Mutating a nanobody against a DUF1659 domain-containing protein

A tyrosine on a β-strand marks the site studied here, on a DUF1659 domain-containing protein from Bacillaceae. Around it lie other strand residues, a loop and part of a helix. The binder was a nanobody of 120 residues.

Target sequence: MAVAEKVNSRLSLVLDDGNDLMTGKALYKTKSFNNVKPEATSDQLYVIATAVAGLQERPLYNVERQDEYDITQE

Starting nanobody: QVQLQESGGGLVQAGGSLRLSCAASGSISSFRLTGWYRQAPGKEREQVAGIYRFGNITYADSVKGRFTISRDNDTVYLQMNSLKPEDTAVYYCAADAPPPRGRYERDTYWGQGTQVTVSS

A model of the two together, with the target as the first chain:
Amino acid sequence: MAVAEKVNSRLSLVLDDGNDLMTGKALYKTKSFNNVKPEATSDQLYVIATAVAGLQERPLYNVERQDEYDITQE
Amino acid sequence: QVQLQESGGGLVQAGGSLRLSCAASGSISSFRLTGWYRQAPGKEREQVAGIYRFGNITYADSVKGRFTISRDNDTVYLQMNSLKPEDTAVYYCAADAPPPRGRYERDTYWGQGTQVTVSS
């Protein structure tokens, strides 16, 4: 039976960078933290994200987590 | 689908106050940015005030110290004090929903607008 094992995570802070003057499209700056321990909880990540966002000029628009899994045979 | 309905606009003398309300037809608690925009005739639409989901509040420089944005559940308010003729515009409520799959675009819902006219 194949199983998925979470082996890495990335935390991304999506910061609002206003709108493009020519196109009107929303612009973002993303700050990412690679190699987050797979067992980190959403609560832990939220605390880190909001703390870092408090030191940024751009407002925090979204917080994202991307997980990486190995798929293996048991 | 969420619908936004503004109220509270009108005619007021310079130095006066108005309170705008924006009622949402559904929950906006998860929306990433909720706020007020305005557009005067012949000018670009501009953000007046915004509340981000994570707590940041922003104001345009021209309204700082005079306007206060707040939210109570699914209703957003704009308290406008010390109004000036330059504040005359159509005021729009707007809210950014979490996007579907294409996260690089905002999914913004807009109200129909409410006129604010400040006479000298």

Numbering is sequential along each chain and follows no antibody scheme. Every structure and outcome below was computed, and none was measured in a laboratory.

In the starting model, the nanobody's three binding loops, CDR1, CDR2 and CDR3, converged on the target's Tyr61. Each candidate was made from the reference, meaning the best design so far, and compared with it. All mutations were in the nanobody.

1. Per the model, F54L with R106D probably impaired recognition of the target. In the reference, Phe54 of CDR2 lay against the target's Tyr46 and the stretch from Leu60 to Val63. Arg106 of CDR3 formed a salt bridge with target Asp16, rested on Ala26 and Tyr61, and hydrogen-bonded to Tyr28. The candidate could not be placed reliably. Losing the ring or setting one acid beside another could each explain this, and the pair was discarded.

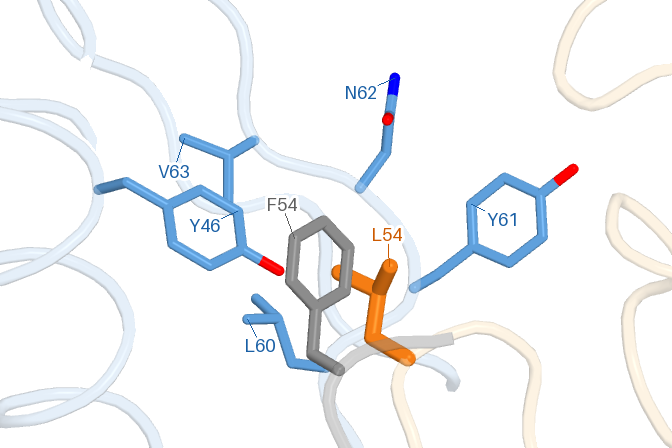
F54L beside target Tyr46 and Leu60 to Val63, with the old side chain in gray, the new one in orange and target residues in blue. Dashes in these pictures mark polar contacts in a single prediction; the description keeps to bonds found in a majority of the models.

2. The modeled complex suggested that R103N left binding about the same. Arg103 of CDR3 had formed a salt bridge with the target's Glu64, whereas the shorter, uncharged asparagine found no lasting partner. Meanwhile, the nanobody's Arg32 gained a hydrogen bond to target Asn62. The bridge therefore seemed dispensable in this setting, and the reference was unchanged.

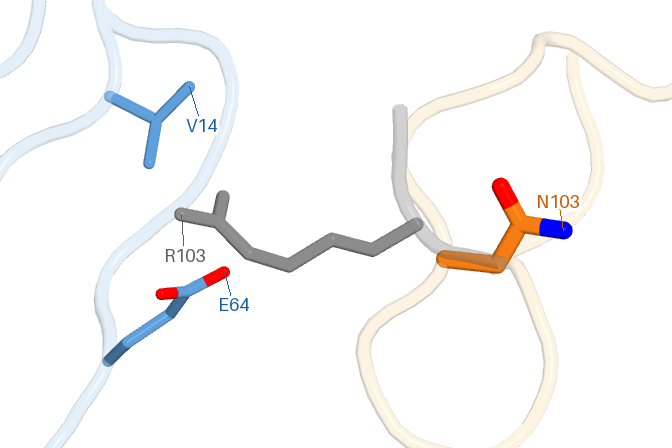
R103N near target Val14 and Glu64.

3. With N56T and Y104R, the modeled complex seemed more tightly bound. In CDR2, Thr56 kept the asparagine's contact with target Pro59 but lost its hydrogen bond to the Leu60 backbone. In CDR3, Tyr104 had only grazed target Tyr28. Arg104 reached Val14, hydrogen-bonded to Thr30 and, through a backbone bond, to Tyr28, and took over the Glu64 salt bridge from the nanobody's Arg103. A long, positive side chain plausibly suited this partly nonpolar, partly acidic patch, although neither mutation was tested alone. The candidate became the reference.

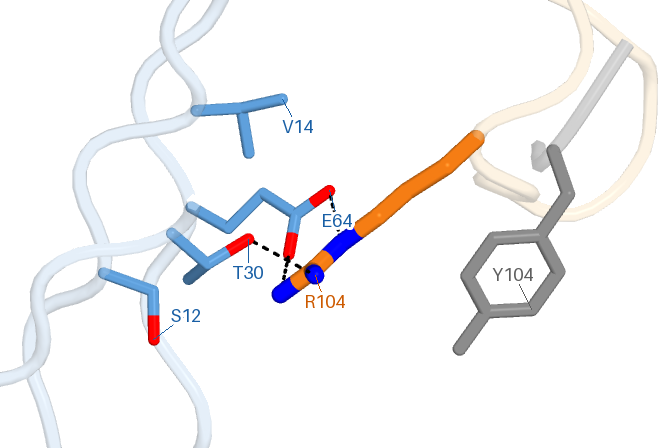
Y104R among target Ser12, Val14, Thr30 and Glu64.

4. L33H appeared neutral for predicted binding. Leu33 of CDR1 had only brushed the target's Asp16 and Tyr61, and histidine remained in faint contact with Tyr61. This peripheral position evidently had room for a polar ring but gained nothing from it, so leucine stayed.

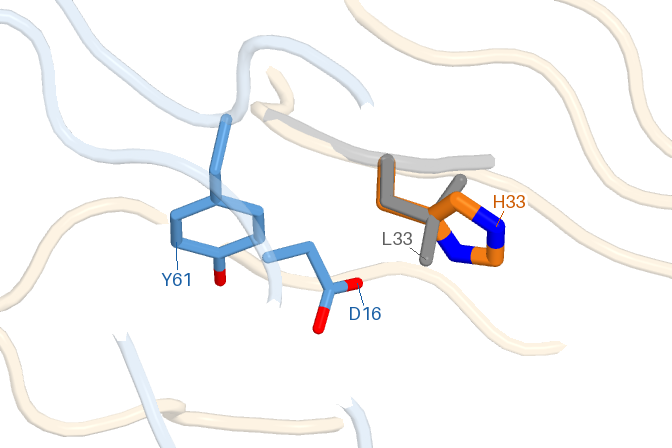
L33H near target Asp16 and Tyr61.

5. Per the model, Y52D with T56V probably impaired recognition severely. Tyr52 of CDR2 had hydrogen-bonded to the target's Asp16 and lain against Asp16, Pro59 and Tyr61, while Thr56 touched Pro59. No dependable binding geometry emerged. Aspartate removed the ring and would have brought negative charge toward Asp16, a likelier cause than the similarly sized valine, though the two were not separated. Both were dropped.

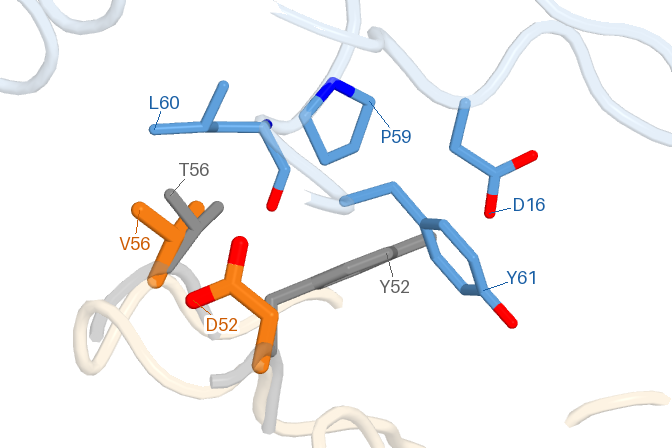
Y52D and T56V laid onto the earlier design's pose, with target Asp16, Pro59, Leu60 and Tyr61.

6. The prediction suggested that T56I with R106I greatly loosened binding. The model could not settle on a placement, so the new contacts were unknown. Isoleucine at 56 might still have touched the target's Pro59, but isoleucine at 106 had no charge with which to replace the salt bridge to target Asp16. The reference stood.

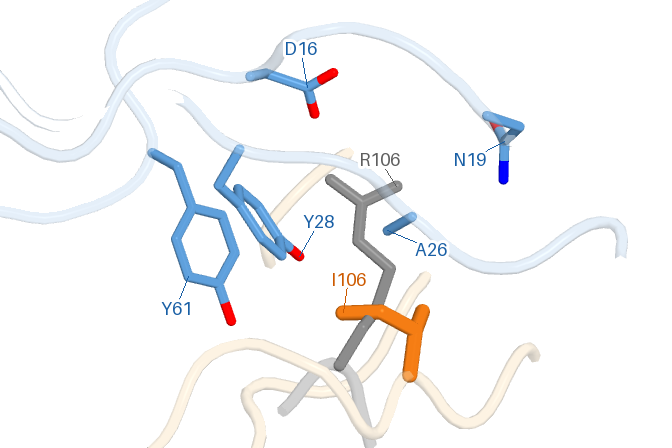
R106I with target Asp16, Ala26, Tyr28 and Tyr61.

7. With L33S, the modeled complex seemed more loosely bound. Serine lost the leucine's light contacts with target Asp16 and Tyr61, and the nanobody's Asp96 lost its hydrogen bond to Tyr61. Since histidine had been tolerated, bulk at position 33 may have mattered more than hydrophobicity, perhaps by supporting neighboring side chains. Leu33 was retained.

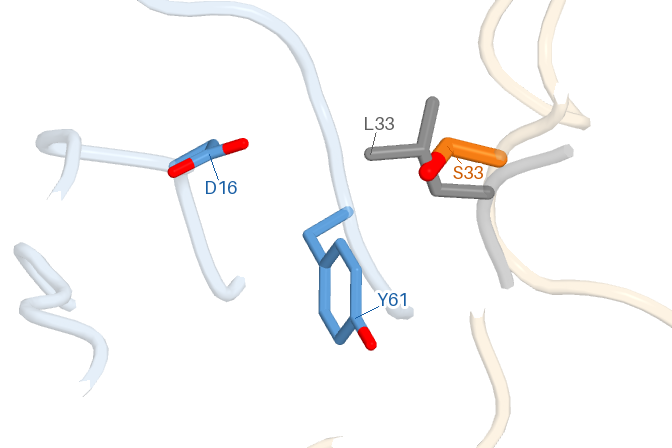
L33S near target Asp16 and Tyr61.

8. Y52A with E105R appeared to compromise predicted binding severely. Alanine lacked both the ring that had met target Pro59 and Tyr61 and the hydroxyl that had bonded to Asp16. Glu105 of CDR3 had only skimmed target Tyr28, but reversing its charge could have disturbed an already arginine-rich loop. The model offered no trustworthy complex to distinguish these effects, and neither mutation was kept.

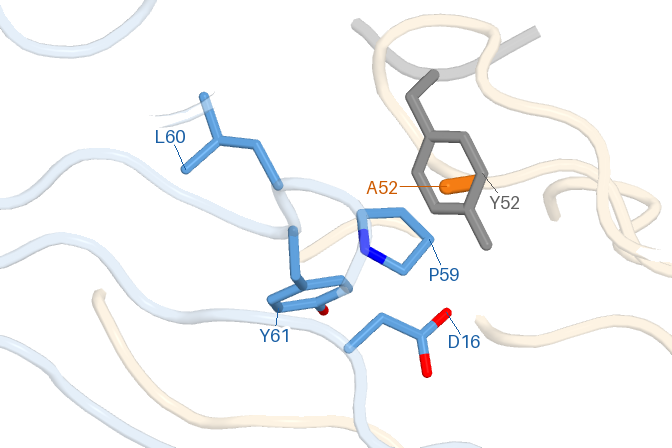
Y52A with target Asp16, Pro59, Leu60 and Tyr61.

9. Per the model, I28T with P99S probably enhanced recognition. Neither position, in CDR1 and CDR3 respectively, touched the target consistently before or after. Elsewhere in the nanobody, Arg32 gained a hydrogen bond to target Asn62, Arg103 regained its bridge to Glu64, and Arg106 settled against Tyr28, while Asp96 lost its bond to Tyr61. The loops may have shifted, but the contacts did not reveal how either mutation acted. This candidate became the reference.

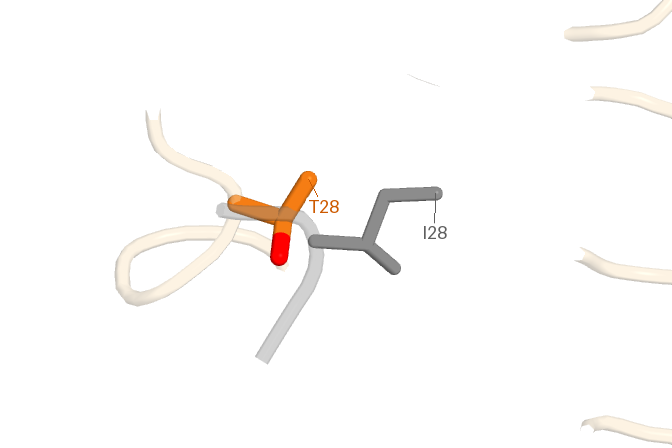
I28T, with no target residue close enough to be drawn.

10. The modeled complex suggested that R32K with Y52F loosened binding. Lys32 in CDR1 reproduced the arginine's contacts with target Tyr61 and Asn62, including the hydrogen bond. Phe52 still lay against target Asp16, Pro59 and Tyr61 but, lacking a hydroxyl, could not hydrogen-bond to Asp16. That missing bond was the most apparent explanation, although a cost from lysine could not be excluded. The pair was set aside.

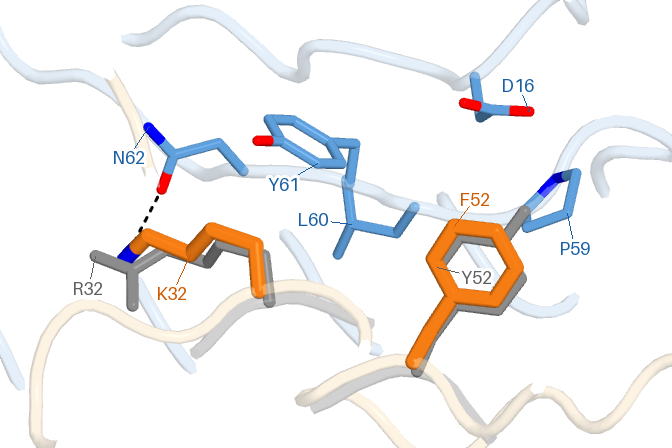
Y52F and R32K with target Asp16 and Pro59 to Asn62.

11. With F54L and R106G, the complex seemed far more loosely bound in the prediction, and its arrangement was uncertain. Leucine offered less surface than phenylalanine to the target's Tyr46 and Leu60 to Val63. Glycine removed the whole side chain that had reached target Asp16, Ala26, Tyr28 and Tyr61. Charge repulsion could not be the cause here, which pointed to the loss of the original side chains. The reference was kept.

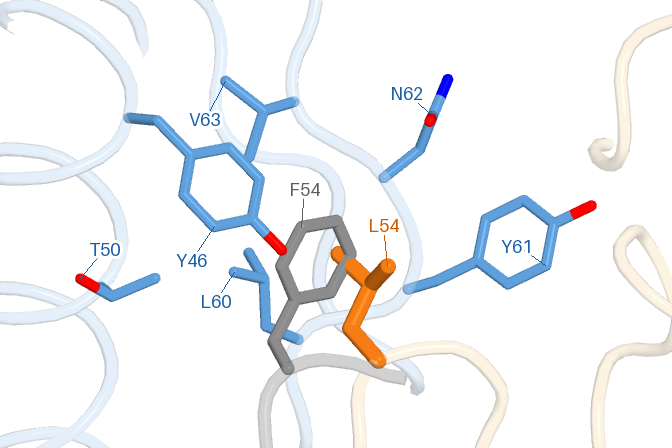
F54L with target Tyr46, Thr50 and Leu60 to Val63.

12. R106I alone appeared to compromise predicted binding severely. Isoleucine still touched target Tyr61 but lost Asp16, Ala26 and Tyr28. The disruption spread within the nanobody: Arg103 lost its bridge to target Glu64, and Arg104 lost its Val14 contact and backbone bond to Tyr28. A new hydrogen bond from the nanobody's Arg53 to target Asn62 did not compensate. Arg106 thus seemed to anchor CDR3 and was retained; its loss could also have accounted for candidate 6.

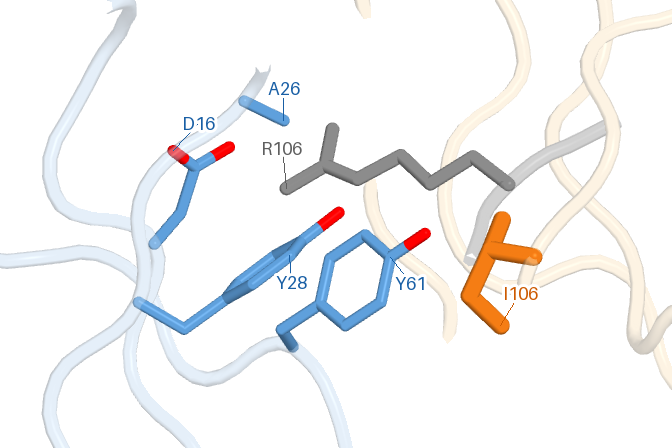
R106I beside target Asp16, Ala26, Tyr28 and Tyr61.

13. Per the model, Y52L with T56V probably impaired recognition greatly. No credible placement was found. Leucine was hydrophobic but supplied neither a flat ring for target Pro59 and Tyr61 nor a hydrogen bond for Asp16. Every candidate lacking Tyr52 had fared worse, which implicated that position, though each carried a second mutation. The effect of valine beside Pro59 remained unresolved, and the reference stood.

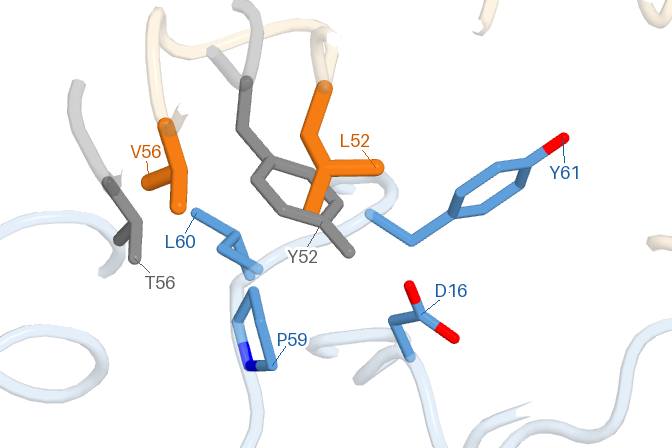
Y52L and T56V with target Asp16, Pro59, Leu60 and Tyr61.

14. The modeled complex suggested that R103F with R104F greatly loosened binding. Phe103 made no persistent contact. Phe104 kept the contact and backbone hydrogen bond with target Tyr28 but lost Val14 and Thr30, and both salt bridges to Glu64 disappeared. Uncharged rings were apparently poor partners for this acidic patch. Candidate 2 hinted that position 104 mattered more, but it had been built on an earlier reference. Both arginines stayed.

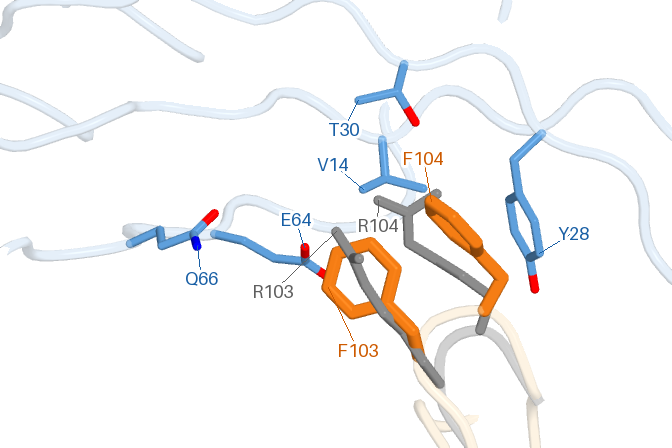
R103F and R104F with target Val14, Tyr28, Thr30 and Glu64.

15. With F54I, the modeled complex seemed far more loosely bound. Isoleucine reached the target's Tyr46 and Leu60 but no longer Tyr61, Asn62 or Val63, and the nanobody's Arg32 stopped resting against Asn62. Hydrophobicity alone was evidently insufficient. A broad ring probably spanned the gap between helix and strand better than a branched side chain, consistent with both candidates carrying F54L. Phe54 was retained.

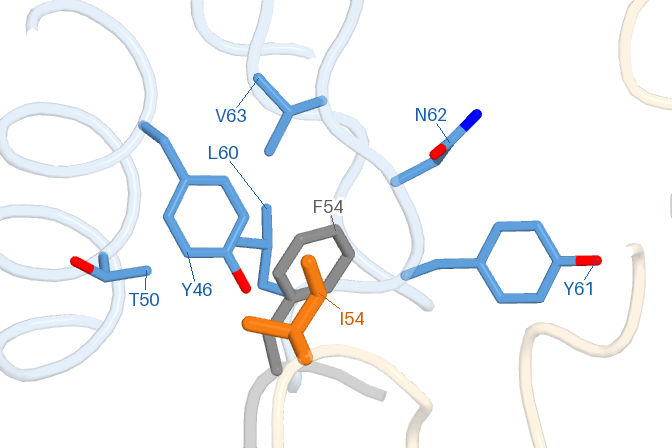
F54I with target Tyr46, Thr50 and Leu60 to Val63.

16. P98L appeared to boost predicted binding. Pro98 of CDR3 had made only glancing contact with the target's Tyr61 and Asn62, whereas leucine extended far enough to rest against Asn62. The added surface probably helped, and removing a proline may also have relaxed the loop. The candidate became the reference.

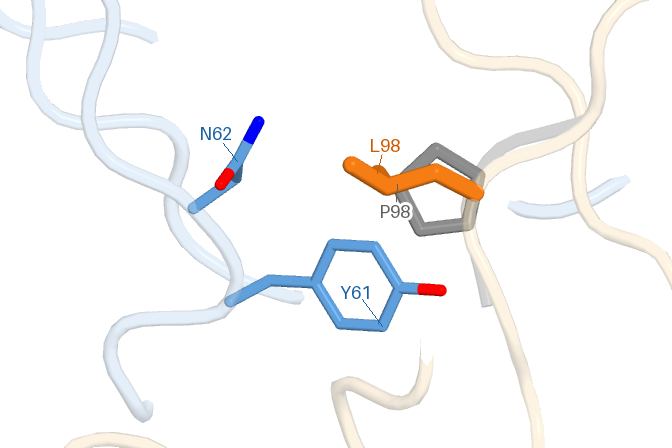
P98L beside target Tyr61 and Asn62.

Candidate 16 was the best design overall, carrying I28T, N56T, P98L, P99S and Y104R. It was predicted to bind far better than the starting nanobody, and its interface was modeled with confidence.

Final nanobody: QVQLQESGGGLVQAGGSLRLSCAASGSTSSFRLTGWYRQAPGKEREQVAGIYRFGTITYADSVKGRFTISRDNDTVYLQMNSLKPEDTAVYYCAADALSPRGRRERDTYWGQGTQVTVSS

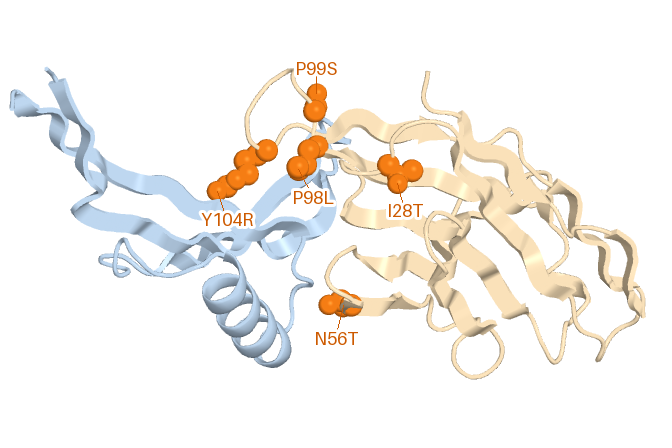
The final complex, with the target in pale blue, the nanobody in pale orange and the side chains that differ from the start as orange spheres.

For this target, the predictions favored a binder that surrounded Tyr61 and paired with the acids Asp16 and Glu64. Single mutations gave the firmest evidence. They supported an aromatic ring at nanobody position 54, spanning target Tyr46 and Leu60 to Val63; a long, positive arginine at 106, reaching Asp16 and Tyr28; and leucine at 98, against Asn62. Paired mutations suggested tyrosine at 52, with its hydroxyl bonded to target Asp16, and arginine at 104, facing Thr30 and Glu64. The nanobody's Arg32, Thr56 and Arg103 completed the interface, with less evidence that those exact side chains were needed. The predictions disfavored aliphatic replacements for the rings at 52 and 54, acidic or uncharged substitutes for Arg106, removal of both arginines facing target Glu64, and a side chain as small as serine at nanobody position 33.